# Fitting a nanobody to a bacterial addiction module antidote protein

This site on a bacterial addiction module antidote protein mixes grease with charge. A loop presents a proline and a phenylalanine, while the neighbouring helices scatter tyrosines, alanines and a leucine among acids and arginines. A binder has to cover the nonpolar patches without stranding the polar groups between them. All structures and binding changes here are computed predictions, not laboratory measurements.

Target: MNHDTTPFDTAEYLKTPEDMANYLDACLEEDSGDGALVRAALNDIARAYGMTQIARDTGLGRESLYKAFGATGNPEFTTVMKVMRAIGLKLHASTR

Starting nanobody: EVQLVESGGRLVRTGGSLRLSCAASGFTFSDFEMGWFRQAPGKEREVVAAIIPSGKSSWHADSVKGRFTISRDNAKNTVYLQMNSLKPEDTAVYYCAARYLYLDEDKPISYWGQGTQVTVSS

Numbering runs sequentially along each chain, without an antibody scheme. Every swap is made in the binder and judged against the parent, the best design so far.

## Trial 1: P108I

P108I is predicted to improve binding and is carried forward. Pro108, in CDR3, has no steady partner, whereas isoleucine lies against target Pro7 and Asp9. Binder Ser110 and Trp112 also settle onto target Phe8, and binder Asp106 gains a hydrogen bond to the backbone of target Ala71. These additions apparently outweigh what Phe8 loses: contact with binder Ala50 and a backbone hydrogen bond from binder Arg99.

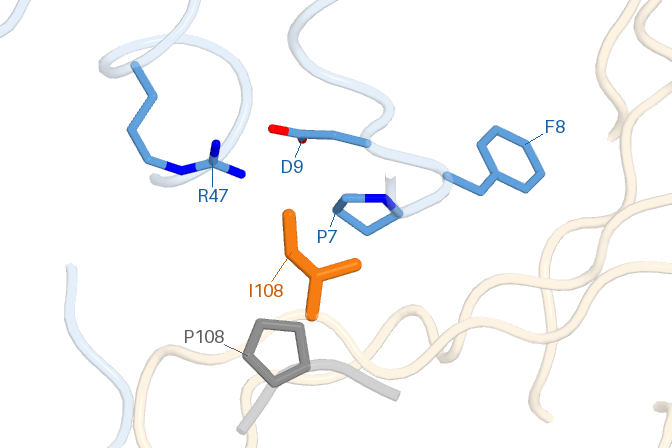
P108I beside target Pro7, Phe8 and Asp9, with the old side chain gray, the new one orange and target residues blue. Dashes in these pictures mark polar contacts in a single prediction; the text goes by what most predictions agree on, which may be fewer bonds.

## Trial 2: E33M+L103V

Together, E33M+L103V are predicted to impair binding, so the parent stays. In CDR1, Glu33 hydrogen-bonds to target Thr10 and Tyr13; methionine forfeits both bonds, although it reaches target Tyr23. Valine keeps the partners of CDR3 Leu103. The lost bonds are a plausible cost, but this trial cannot separate the swaps.

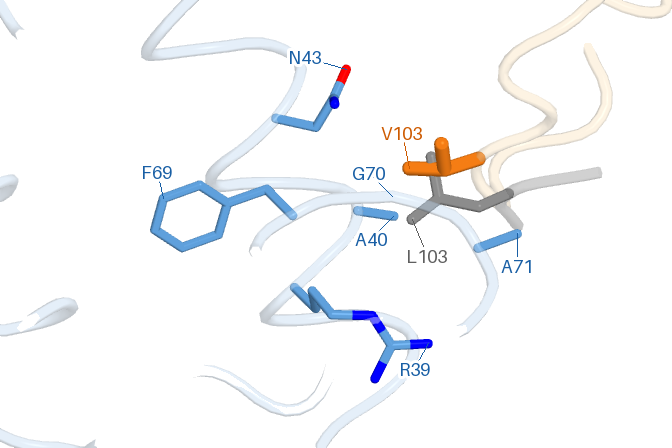
L103V among target Ala40, Asn43, Gly70 and Ala71.

## Trial 3: L101M

L101M is predicted to boost binding and joins the parent. Leucine at this CDR3 position touches only target Leu37, while methionine spans Leu37 and Tyr23. Its longer, flexible chain probably suits the gap between these two helical side chains.

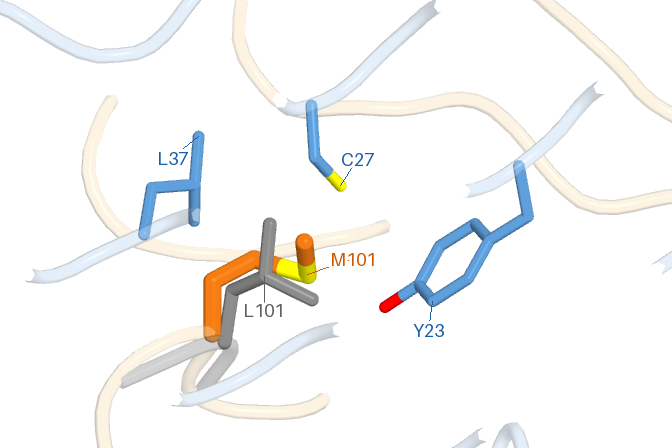
L101M with target Tyr23, Cys27 and Leu37.

## Trial 4: I52T+I108L

The pair I52T+I108L is predicted to diminish binding sharply and is dropped. In CDR2, threonine keeps Ile52's contact with target Glu30 but loses Ala26, while binder Leu108 still meets target Pro7 and Asp9. Poorer nonpolar cover of the helix may matter, as may the altered branching at 108.

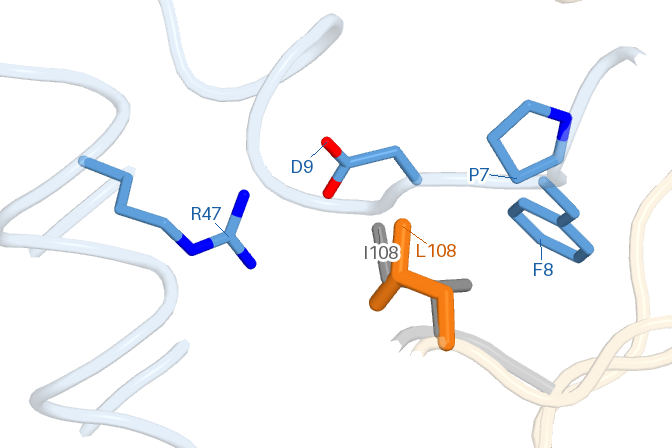
I108L near target Pro7, Phe8 and Asp9.

## Trial 5: W59M+Y102K

W59M+Y102K is predicted to impair binding, leaving the parent in place. Methionine still touches target Tyr13, as CDR2 Trp59 does. Lysine in place of CDR3 Tyr102 holds target Ala36 but lets go of Leu37. A charge seems a poor match for that nonpolar patch, though either lost ring could contribute.

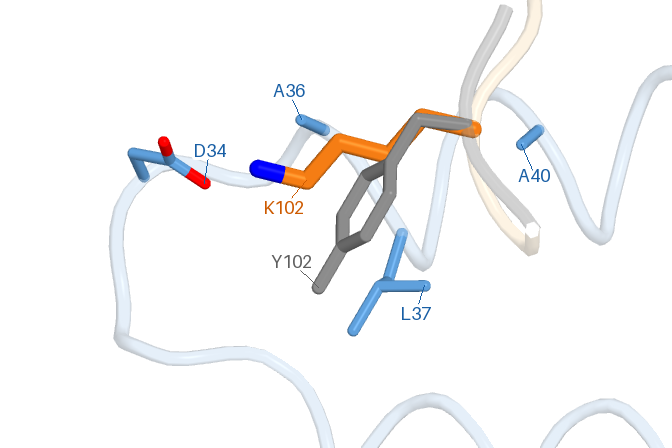
Y102K beside target Asp34, Ala36 and Leu37.

## Trial 6: R99S+Y102L

Combining R99S+Y102L is predicted to impair binding severely, and neither swap is kept. In the parent, CDR3 Arg99 rests on target Phe8, hydrogen-bonds to Thr10 and forms a salt bridge with Asp44. Serine has neither that reach nor that charge. The variant cannot be placed reliably on the target, however, so the contacts of both new residues are unknown.

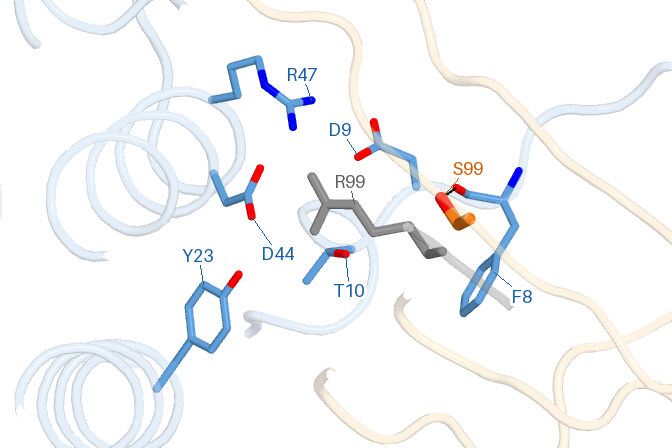
R99S with target Phe8, Thr10, Asp44 and Arg47.

## Trial 7: W59Y

With W59Y, predicted binding is essentially unchanged, and the parent keeps tryptophan. Either ring lies against target Tyr13, suggesting that the smaller aromatic is enough here.

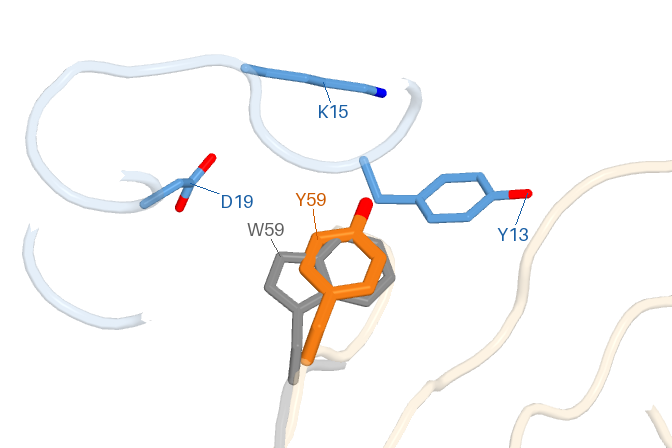
W59Y near target Tyr13, Lys15 and Asp19.

## Trial 8: P53L+D104S

P53L+D104S is predicted to improve binding, and both swaps go forward. CDR2 Pro53 only grazes target Glu30, whereas leucine sits against both Glu30 and Leu37. CDR3 position 104 stays at the fringe of target Ala71 as either residue. The added packing is the visible change, but removing an acid near an acidic target could also help.

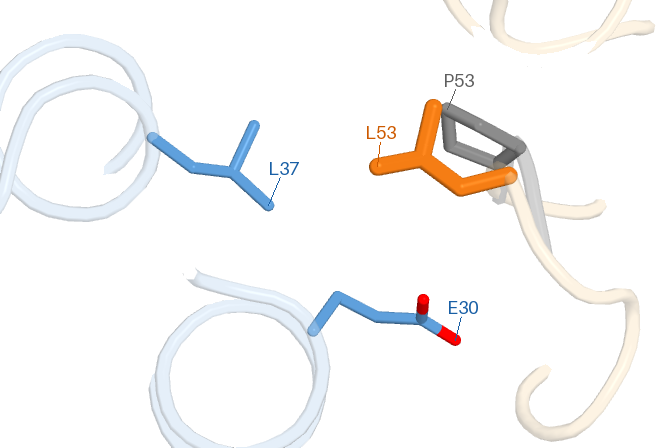
P53L with target Glu30 and Leu37.

## Trial 9: E105I

E105I makes little difference to predicted binding and is not adopted. CDR3 Glu105 skims target Ala71, and isoleucine merely brushes Ala71 and Thr72, so the new hydrophobic surface probably finds little to bury. Binder Asp106 loses its hydrogen bond to the target backbone without evident net cost.

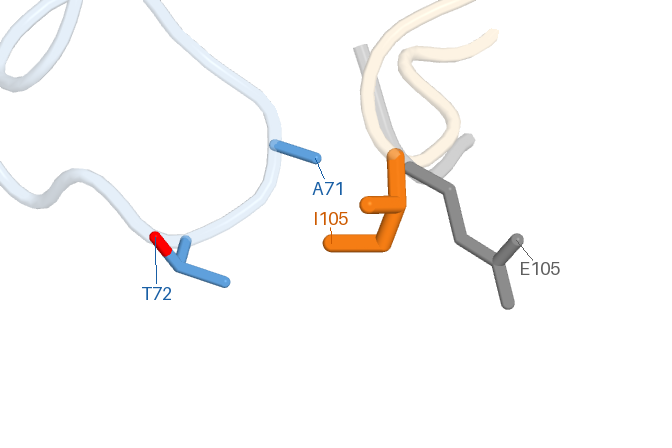
E105I beside target Ala71 and Thr72.

## Trial 10: E33I+L103V

The combination E33I+L103V is predicted to diminish binding greatly and is set aside. Binder Ile33 retains only target Phe8, giving up both packing and hydrogen bonds with Thr10 and Tyr13. Binder Val103 trades target Arg39 for Gly70. Branched isoleucine may fit worse than the methionine of trial 2, although the parent has also changed since then.

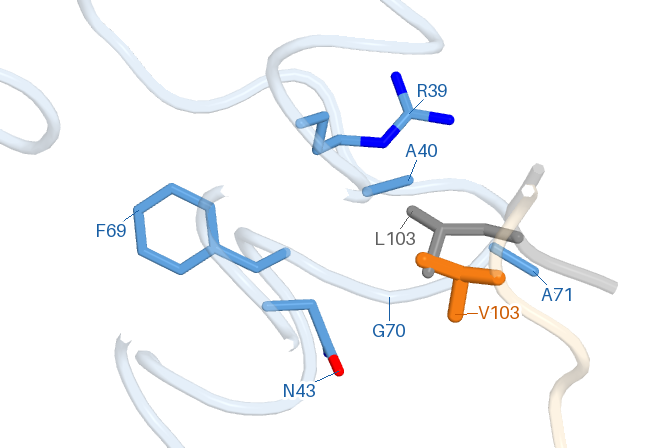
L103V among target Arg39, Ala40, Asn43 and Gly70.

## Trial 11: E33L

On its own, E33L is predicted to impair binding, so glutamate stays. Leucine keeps target Phe8 but loses Thr10 and Tyr13, and binder Ala50 and Trp59 also come away from that tyrosine. With position 33 now isolated, the likeliest reading is that nonpolar bulk cannot replace a carboxylate accepting hydrogen bonds.

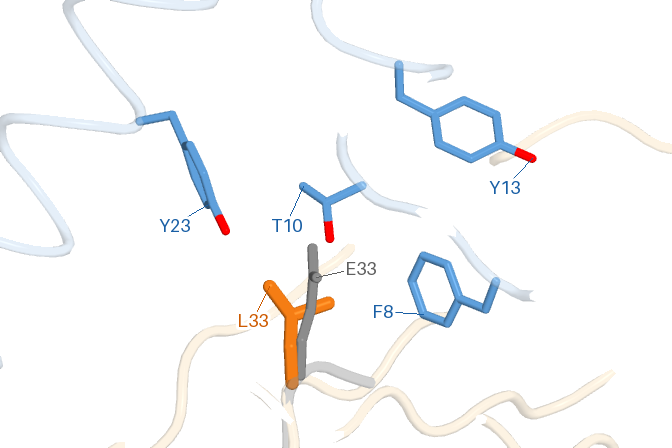
E33L with target Phe8, Thr10 and Tyr13.

## Trial 12: A97V

A97V is predicted to diminish binding and is discarded. At the base of CDR3, both alanine and valine touch target Phe8, but with valine the framework's Trp112 loses its contact with that ring. Two extra methyl groups may crowd an already snug pocket.

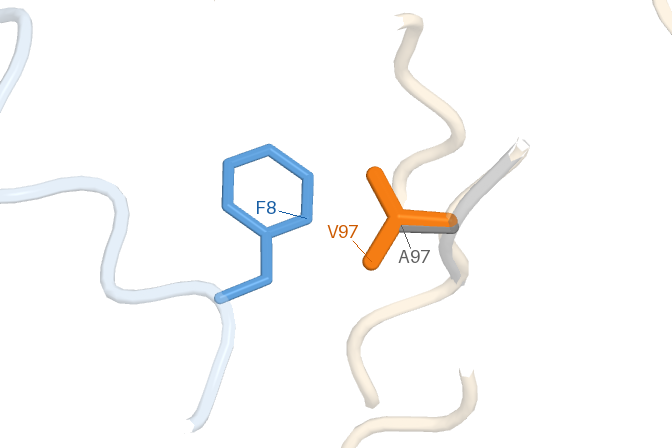
A97V beside target Phe8.

## Trial 13: L53G

Predicted binding holds about level with L53G, and the parent retains leucine. Glycine loses target Leu37 and scarcely reaches Glu30, but binder Ser54 now packs against that glutamate and binder Ile52 meets target Cys27. The neighbours may compensate, which cautions against crediting leucine alone for trial 8.

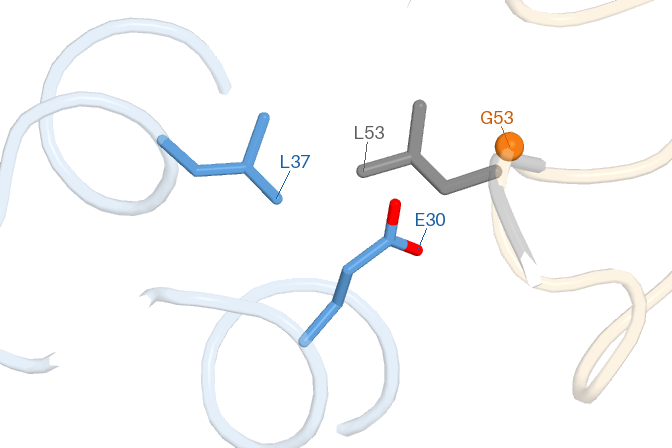
L53G near target Glu30 and Leu37.

## Trial 14: A98M

A98M is predicted to impair binding and is not kept. Either residue at this CDR3 position makes only glancing contact with target Phe8, so the contacts do not explain the loss.

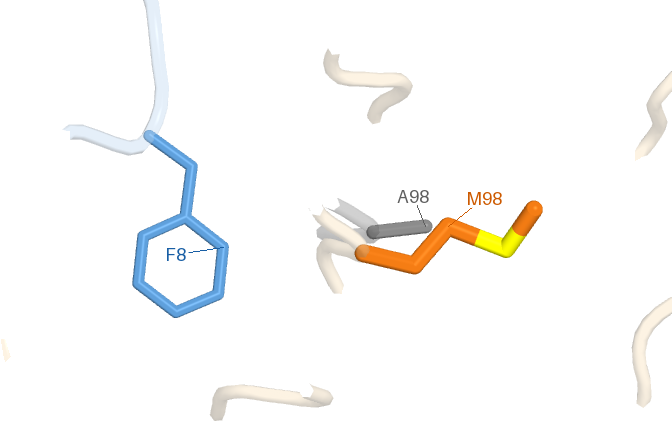
A98M with target Phe8.

## Trial 15: E105D

E105D leaves predicted binding much the same, and the parent stands. The shorter acid grazes target Ala71 just as glutamate does. Taken with trial 9, this suggests a peripheral, tolerant position.

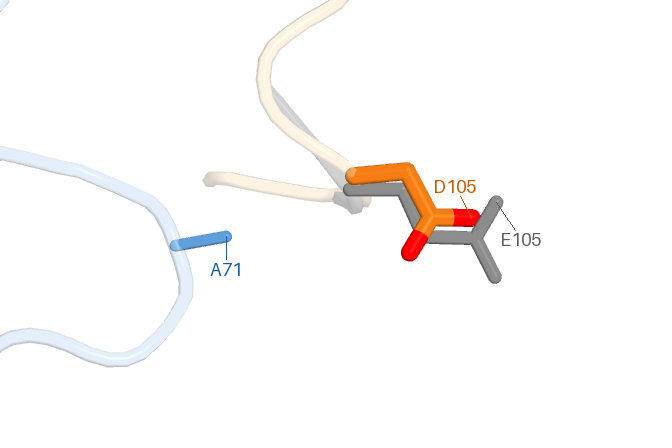
E105D beside target Ala71.

## Trial 16: Y102N

The single swap Y102N is predicted to diminish binding, so tyrosine remains. Its ring covers target Ala36 and Leu37, whereas asparagine only skims these and Ala40. Binder Leu103 also loses target Arg39. This helical face seems to prefer a broad, largely nonpolar partner, consistent with trial 5.

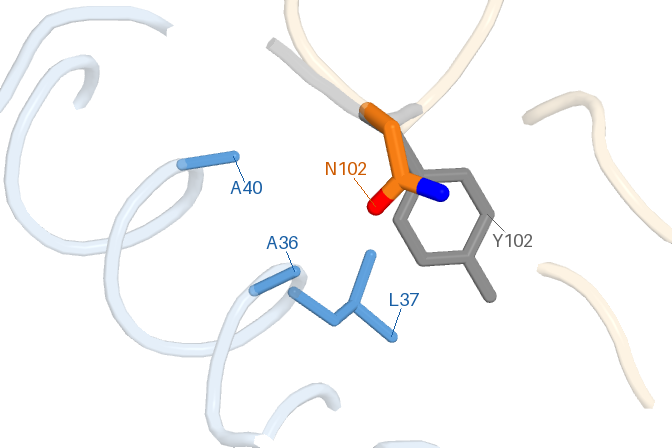
Y102N with target Ala36, Leu37 and Ala40.

## Trial 17: G35V+L53M

G35V+L53M is predicted to impair binding heavily, and both swaps are dropped. CDR1 Gly35 hardly touches target Phe8; valine presses against the ring, and binder Glu33 loses contact with it. Binder Met53 keeps target Leu37 but not Glu30. Since position 53 tolerates even glycine, crowding at Phe8 is the likelier cause, though neither swap is tested alone.

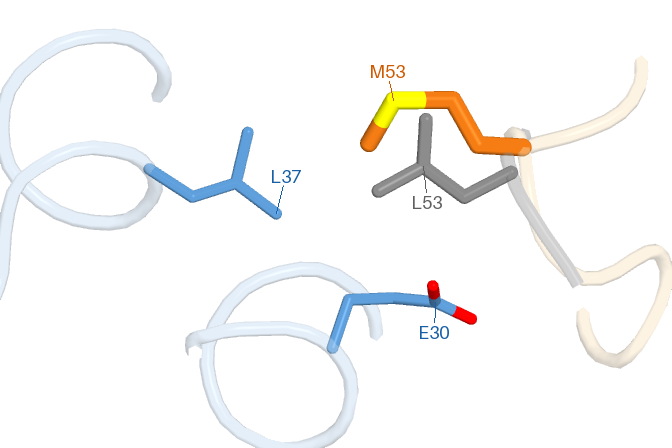
L53M near target Glu30 and Leu37.

## Trial 18: R99E

The charge reversal R99E is predicted to diminish binding, and arginine is retained. Glutamate still touches target Phe8 and hydrogen-bonds to Thr10, and it removes the like-charge pairing with target Arg47. But it gives up the salt bridge and sits near target Asp9 and Asp44, where repulsion probably outweighs that relief.

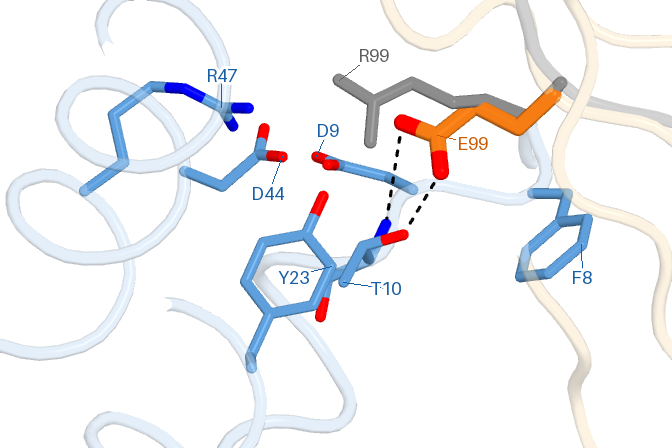
R99E among target Asp9, Thr10, Asp44 and Arg47.

## The resulting design

The best design carries P53L+L101M+D104S+P108I, which together are predicted to improve binding greatly over the start, with a confidently modelled interface.

Final nanobody: EVQLVESGGRLVRTGGSLRLSCAASGFTFSDFEMGWFRQAPGKEREVVAAIILSGKSSWHADSVKGRFTISRDNAKNTVYLQMNSLKPEDTAVYYCAARYMYLSEDKIISYWGQGTQVTVSS

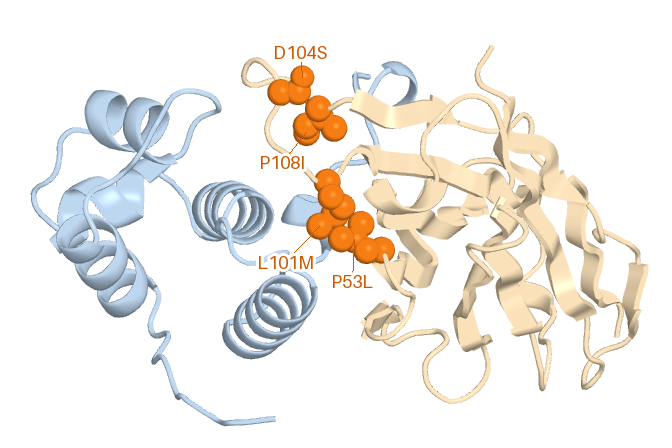
The whole final complex, with the target pale blue, the binder pale orange and the side chains of P53L+L101M+D104S+P108I as orange spheres.

## What this target wants

The predictions favor a close-fitting pocket around target Phe8, lined by binder Phe37, Ala97, Ser110 and Trp112. Beside it they favor specific polar partners: binder Glu33 for target Thr10 and Tyr13, and binder Arg99 for target Thr10 and Asp44.

Around this core, they favor nonpolar cover from the binder: isoleucine at 108 against the target loop, methionine at 101 and tyrosine at 102 against the helices, and probably isoleucine at 52. Tryptophan and tyrosine both serve at 59, while positions 53 and 105 allow some latitude.

They disfavor nonpolar replacements at binder position 33, an acid at 99, a small polar residue at 102, and extra bulk at 97, 98 and probably 35.